# Fitting a nanobody to 5-formyltetrahydrofolate cyclo-ligase

How can one binder satisfy both a helix crowded with opposite charges and neighboring loops that mix aromatic rings, acidic side chains and exposed backbone? This site on 5-formyltetrahydrofolate cyclo-ligase from Bacteroidota poses that problem for a 120-residue nanobody.

Target sequence: MDKNTLRKVYLEKRRFLSQSEYERRNHLLYHRLIEFQQIHQFHCIHTFIPIKENKEPDTFPFIQYLWSNESNVEVITAISDLNSPILNHVQITEGTTFLENKWGIPEPQNSAPYPINKIDCVLVPMVVGSKTGHRIGYGKGYYDRFLQSCKDTTQFVGVTLGPLLEGDAFAGEFDIPMHSMITPFEVVEIK

Starting nanobody: QVQLQESGGGLVQAGGSLRLSCAASGSVSSSDDWGWYRQAPGKQRELVAAIFEGDRTSYANSVKGRFTISRDNAANTVYLQMNSLKPEDTAVYYCNVEVRSGFYKLRAYWGQGTQVTVSS

All structures and outcomes here are computed, with each effect judged by a predicted interface's score and nothing measured in a laboratory. Numbering runs sequentially along each chain rather than following an antibody scheme. Replacements are always in the binder, and each variant is built from and compared with the best design so far.

## 1. Variant p.Asp33Ser

What happens when serine replaces this CDR1 aspartate?

Result: Predicted binding is much weaker, and the starting design stays. Asp33 only grazes target Lys8, and the variant cannot be placed reliably, so the contacts leave the loss unexplained.

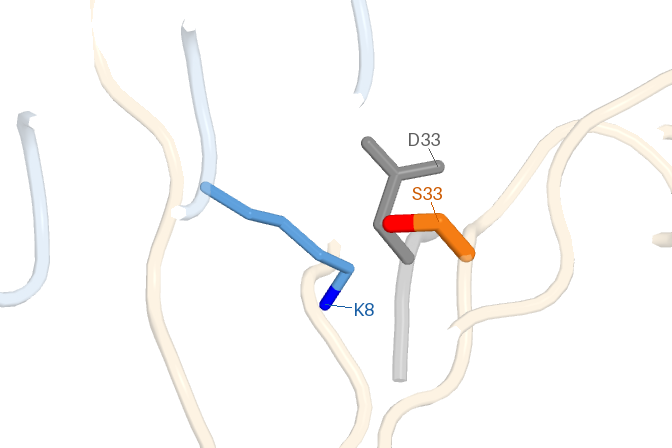
The p.Asp33Ser replacement beside target Lys8, with the old side chain gray, the new one orange and the target blue. Only one of the repeated predictions is pictured each time, with dashes for its possible hydrogen bonds; the text goes by what most predictions agree on, which may be fewer bonds.

## 2. Variant p.Phe52Tyr + p.Leu106Ile

How does an added CDR2 hydroxyl combine with different branching in CDR3?

Result: The pair is predicted to weaken binding and is dropped. Beforehand, Phe52 rests against target Asn4 and Lys8, while Leu106 meets target Tyr138 and hydrogen-bonds through its backbone to target Asn54. The variant's placement is uncertain, and neither replacement can be blamed alone.

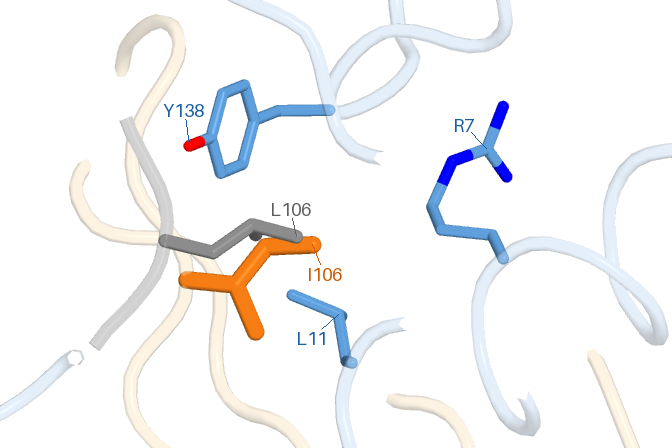
The p.Leu106Ile replacement with target Arg7, Leu11 and Tyr138.

## 3. Variant p.Tyr104Arg

What if a CDR3 ring gives way to a long, positive side chain?

Result: Predicted binding is much stronger, and Arg104 is carried forward. Tyr104 lies against target Leu87, Tyr142 and Tyr143. In a shifted pose, arginine instead reaches target Ile51 and Tyr138, forms a salt bridge with target Glu56 and hydrogen-bonds to the target Ile49 backbone. Its reach and charged tip probably suit this partly acidic patch. Binder Lys105 also gains a salt bridge to target Glu53, although binder Leu106 loses its hold on target Asn54 and Tyr138.

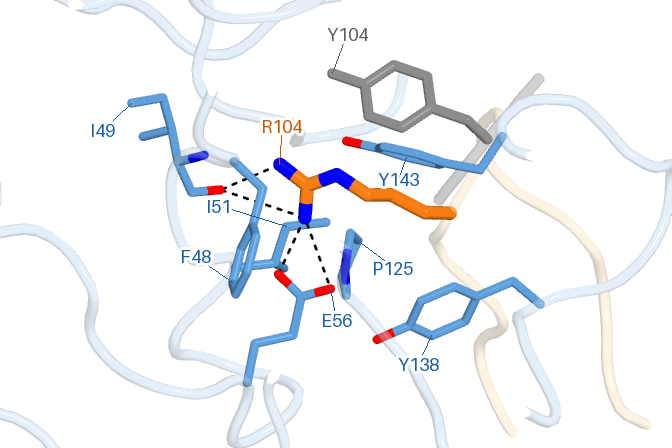
The p.Tyr104Arg replacement among target Ile49, Ile51, Glu56, Tyr138 and Tyr143.

## 4. Variant p.Arg100Trp + p.Arg107Leu

What follows when two CDR3 arginines turn hydrophobic?

Result: A large predicted loss rules the pair out. Arg100 contacts target Lys140 and hydrogen-bonds to the target Tyr138 backbone, whereas Arg107 hardly reaches target Arg15. Without a dependable model of the new complex, the cause stays open.

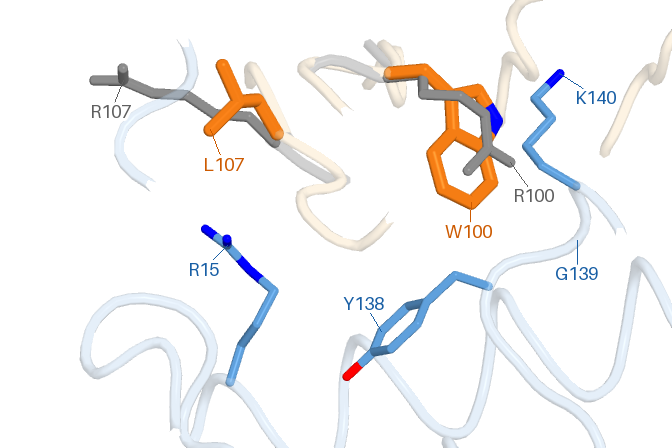
The p.Arg100Trp + p.Arg107Leu replacements with target Arg15, Tyr138 and Lys140.

## 5. Variant p.Arg100Leu

How does leucine alone fare at CDR3 position 100?

Result: Predicted binding is essentially unchanged, so arginine stays. Leucine gives up the backbone hydrogen bond but lies against target Tyr138 and Lys140. Binder Glu53 loses its salt bridge to target Lys140, while binder Arg45 gains one to target Glu12. A positive charge at position 100 thus appears dispensable.

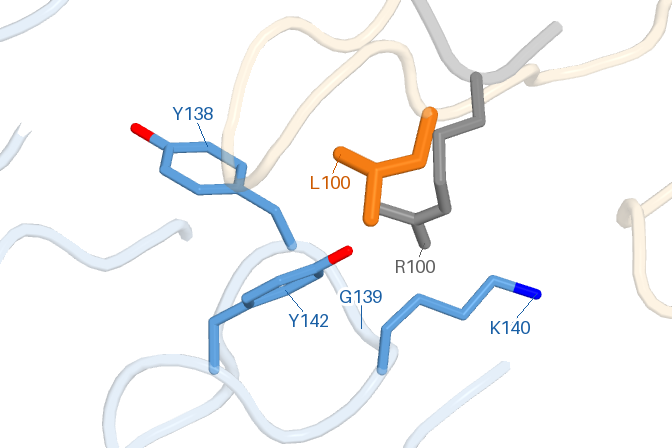
The p.Arg100Leu replacement near target Tyr138, Lys140 and Tyr142.

## 6. Variant p.Phe52Thr + p.Glu98Asp

What do smaller side chains in CDR2 and CDR3 do?

Result: Together they are predicted to stabilize the complex, and both are kept. Phe52 touches target Asn4 and Thr5; threonine keeps the first contact and adds a hydrogen bond to target Asp2. Asp98 preserves glutamate's salt bridges to target Lys8 and Arg15. Target Lys8 leaves binder Tyr37, Leu47 and Ala50 and bonds to the binder Asp33 backbone. Short polar groups may fit this helix better, though neither replacement is tested alone.

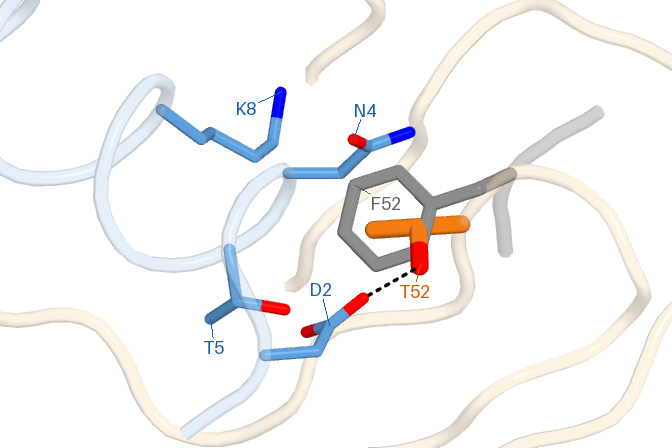
The p.Phe52Thr replacement with target Asp2, Asn4, Thr5 and Lys8.

## 7. Variant p.Ser101Leu + p.Phe103Trp

How does the site respond to more bulk in CDR3?

Result: This variant is superior by the score and becomes the best design so far. Ser101 merely brushes target Trp103, whereas leucine settles against it. The binder's new Trp103 retains phenylalanine's contacts with target Ser80, Leu87 and Tyr142 and adds target Ala78 and Tyr143. Broader nonpolar contact plausibly explains the joint gain.

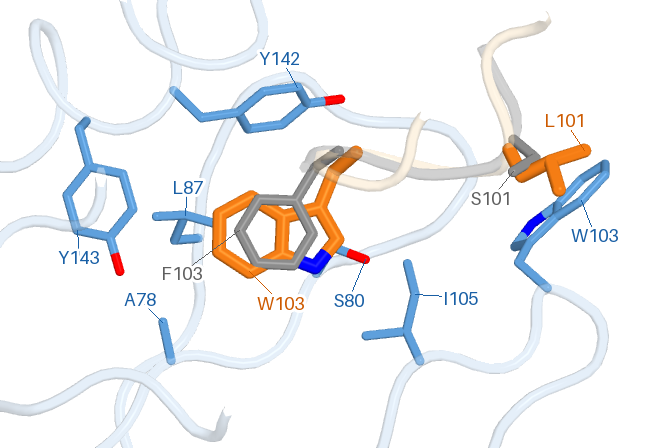
The p.Ser101Leu + p.Phe103Trp replacements among target Ala78, Leu87, Trp103, Tyr142 and Tyr143.

## 8. Variant p.Asp98Glu + p.Arg104Tyr

What if two CDR3 positions revert to their starting residues?

Result: The reversal is predicted to destabilize the complex greatly and is discarded. No trustworthy pose emerges. Both acids at position 98 can bridge to target Lys8 and Arg15, but tyrosine cannot reproduce arginine's salt bridge to target Glu56. Given variant 3, position 104 is the likelier cause.

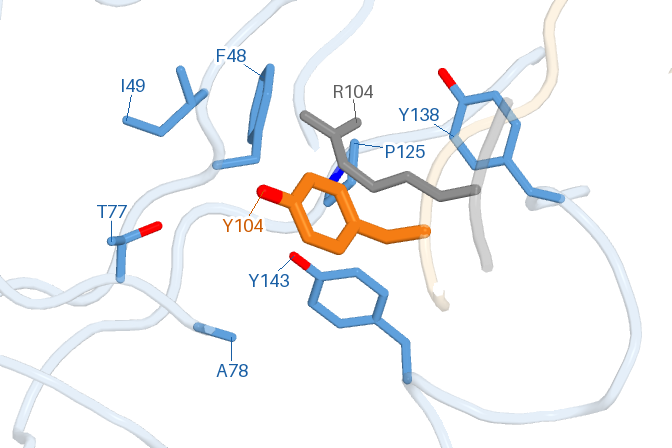
The p.Arg104Tyr replacement with target Phe48, Ile49, Tyr138 and Tyr143.

## 9. Variant p.Asn96Tyr

What does an aromatic ring do at the base of CDR3?

Result: Predicted binding is far weaker, so Asn96 remains. Its hydrogen bond to target Lys8 becomes simple packing, and the bonds from the binder Asp33 backbone to that lysine and from binder Thr52 to target Asp2 disappear. The ring probably disturbs a polar network, despite a new salt bridge between Asp33 and the lysine.

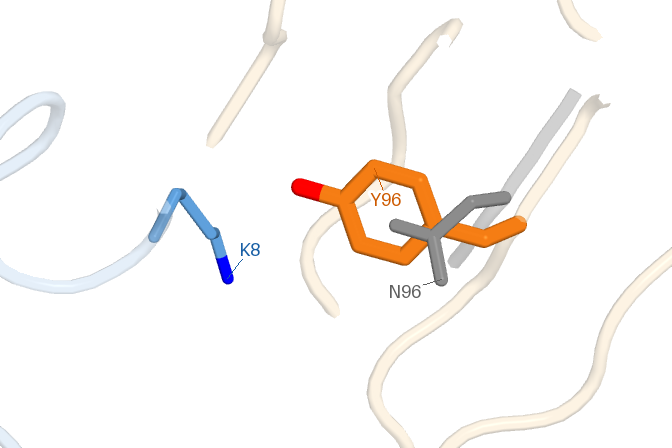
The p.Asn96Tyr replacement beside target Lys8.

## 10. Variant p.Asp33Thr

How does threonine compare with aspartate in CDR1?

Result: The two are about level by the score, and Asp33 is retained. Threonine keeps the backbone hydrogen bond to target Lys8 and also leans on that residue. In this design, the negative charge seems unnecessary.

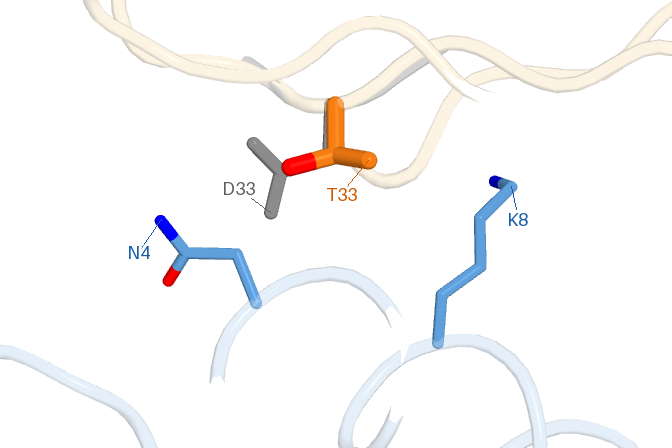
The p.Asp33Thr replacement with target Asn4 and Lys8.

## 11. Variant p.Leu101Gly + p.Trp103Ile

How does the site respond to less bulk in CDR3?

Result: A predicted loss follows, and the larger residues stay. Glycine scarcely reaches target Trp103, which leucine covers. Isoleucine keeps target Ser80 and Tyr142 but loses target Ala78, Leu87 and Tyr143. As in variant 7, nonpolar coverage appears to matter.

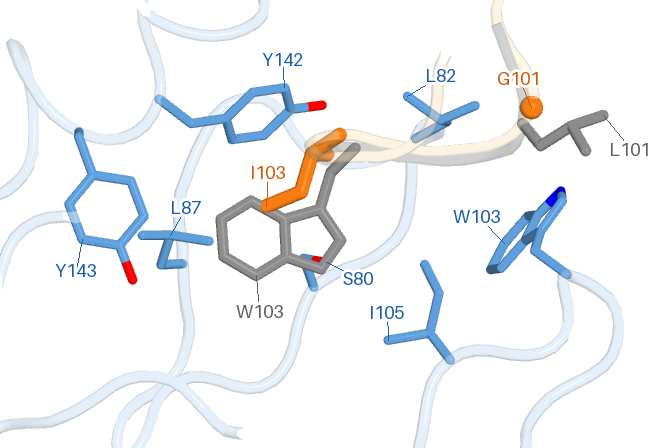
The p.Leu101Gly + p.Trp103Ile replacements among target Ser80, Leu87, Trp103, Tyr142 and Tyr143.

## 12. Variant p.Arg56Tyr + p.Arg100Lys

What comes of exchanging one arginine each in CDR2 and CDR3?

Result: The variant is inferior by the score and is set aside. Tyr56 nearly loses arginine's contact with target Asp2. Lys100 stays against target Lys140 and near the like charge of target Arg7, but lacks the bond to the target Tyr138 backbone. Leucine sheds that bond harmlessly in variant 5, so its absence alone is a doubtful explanation.

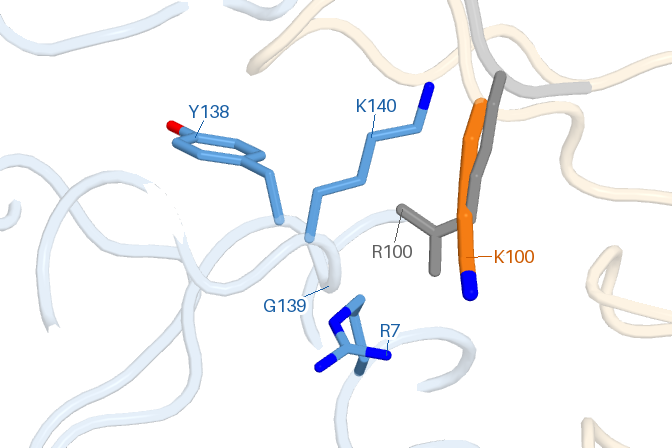
The p.Arg100Lys replacement with target Arg7, Tyr138 and Lys140.

## 13. Variant p.Ala108Gln

What if a small CDR3 residue becomes longer and polar?

Result: Glutamine is predicted to weaken binding, so alanine stays. Alanine's packing against target Arg15 becomes a hydrogen bond, but binder Asp98 loses its salt bridge to the same arginine. The new bond may displace a more valuable one.

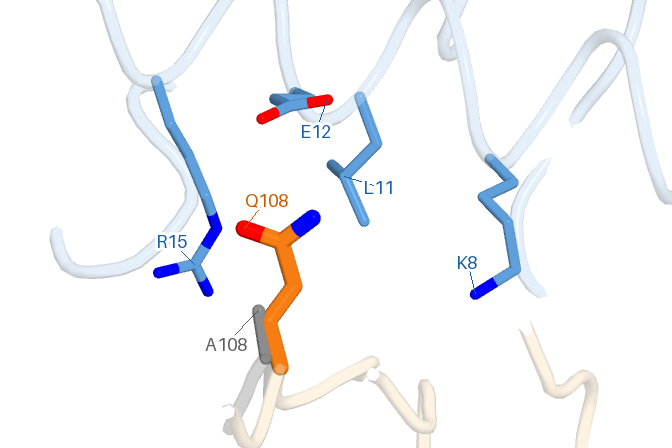
The p.Ala108Gln replacement near target Lys8, Leu11, Glu12 and Arg15.

## 14. Variant p.Ala50Gly + p.Glu53Asp

What is the effect of trimming a carbon from each of two CDR2 residues?

Result: The predicted loss is large, and neither is adopted. Ala50 and Glu53 only skim target Thr5 and Asn4, respectively; afterward, glycine skims target Asn4 and aspartate has no lasting partner. Binder Thr52 and Ser58 both lose hydrogen bonds to target Asp2, suggesting an indirect effect on how CDR2 sits.

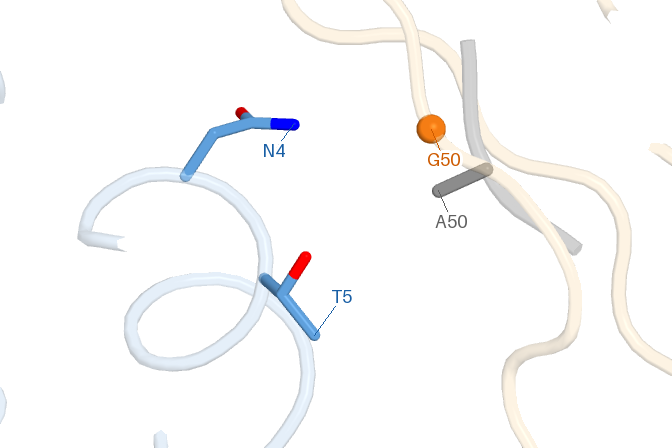
The p.Ala50Gly replacement with target Asn4 and Thr5.

## 15. Variant p.Lys105His

How does histidine compare with lysine in CDR3?

Result: It is predicted to strengthen binding and is kept. Both residues touch target Ile51 and Ile105 and bond to the target Trp103 backbone. Histidine trades the salt bridge to target Glu53 for a hydrogen bond and adds contact with target Gly104. Its compact ring may fit this loop more closely.

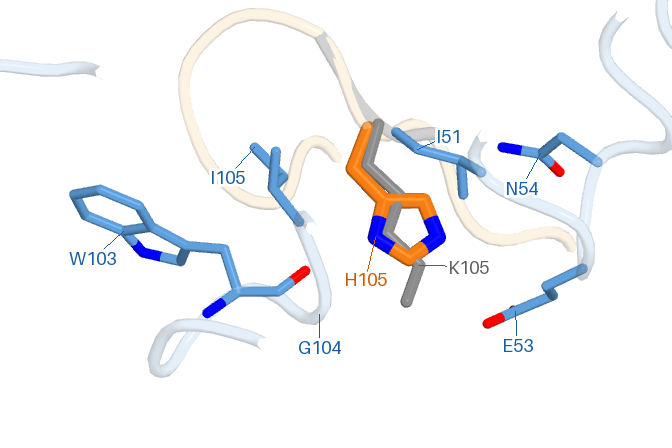
The p.Lys105His replacement among target Ile51, Glu53, Trp103, Gly104 and Ile105.

## What does this target want from a binder?

The best design overall carries p.Phe52Thr + p.Glu98Asp + p.Ser101Leu + p.Phe103Trp + p.Tyr104Arg + p.Lys105His. Its interface is modelled confidently, and predicted binding is much stronger than at the start.

Final nanobody: QVQLQESGGGLVQAGGSLRLSCAASGSVSSSDDWGWYRQAPGKQRELVAAITEGDRTSYANSVKGRFTISRDNAANTVYLQMNSLKPEDTAVYYCNVDVRLGWRHLRAYWGQGTQVTVSS

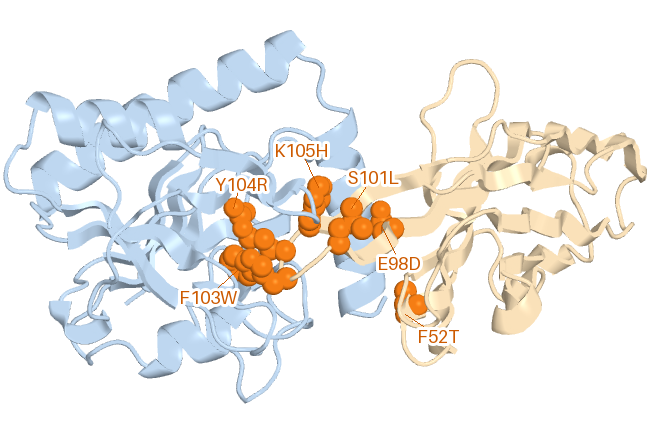
The final complex, with the target pale blue, the binder pale orange and side chains that differ from the start as orange spheres.

Against the target's loops, the predictions favor a CDR3 that combines packing with directed polar bonds. Arginine at binder position 104, reaching target Glu56 and the Ile49 backbone, gives the clearest single gain. Large hydrophobic residues at 101 and 103 are favored as a pair, as is a hydrogen-bonding histidine at 105.

Along the target's charged helix, they favor short polar side chains: binder Asn96 and Asp98 at target Lys8, with Asp98 also reaching target Arg15, and binder Thr52 and Ser58 at nearby target Asp2. Binder position 33 tolerates threonine, though serine fares poorly in the starting design, and 100 tolerates leucine. The predictions argue against tyrosine at 96 or 104, glutamine at 108, and shrinking either 101 with 103 or 50 with 53.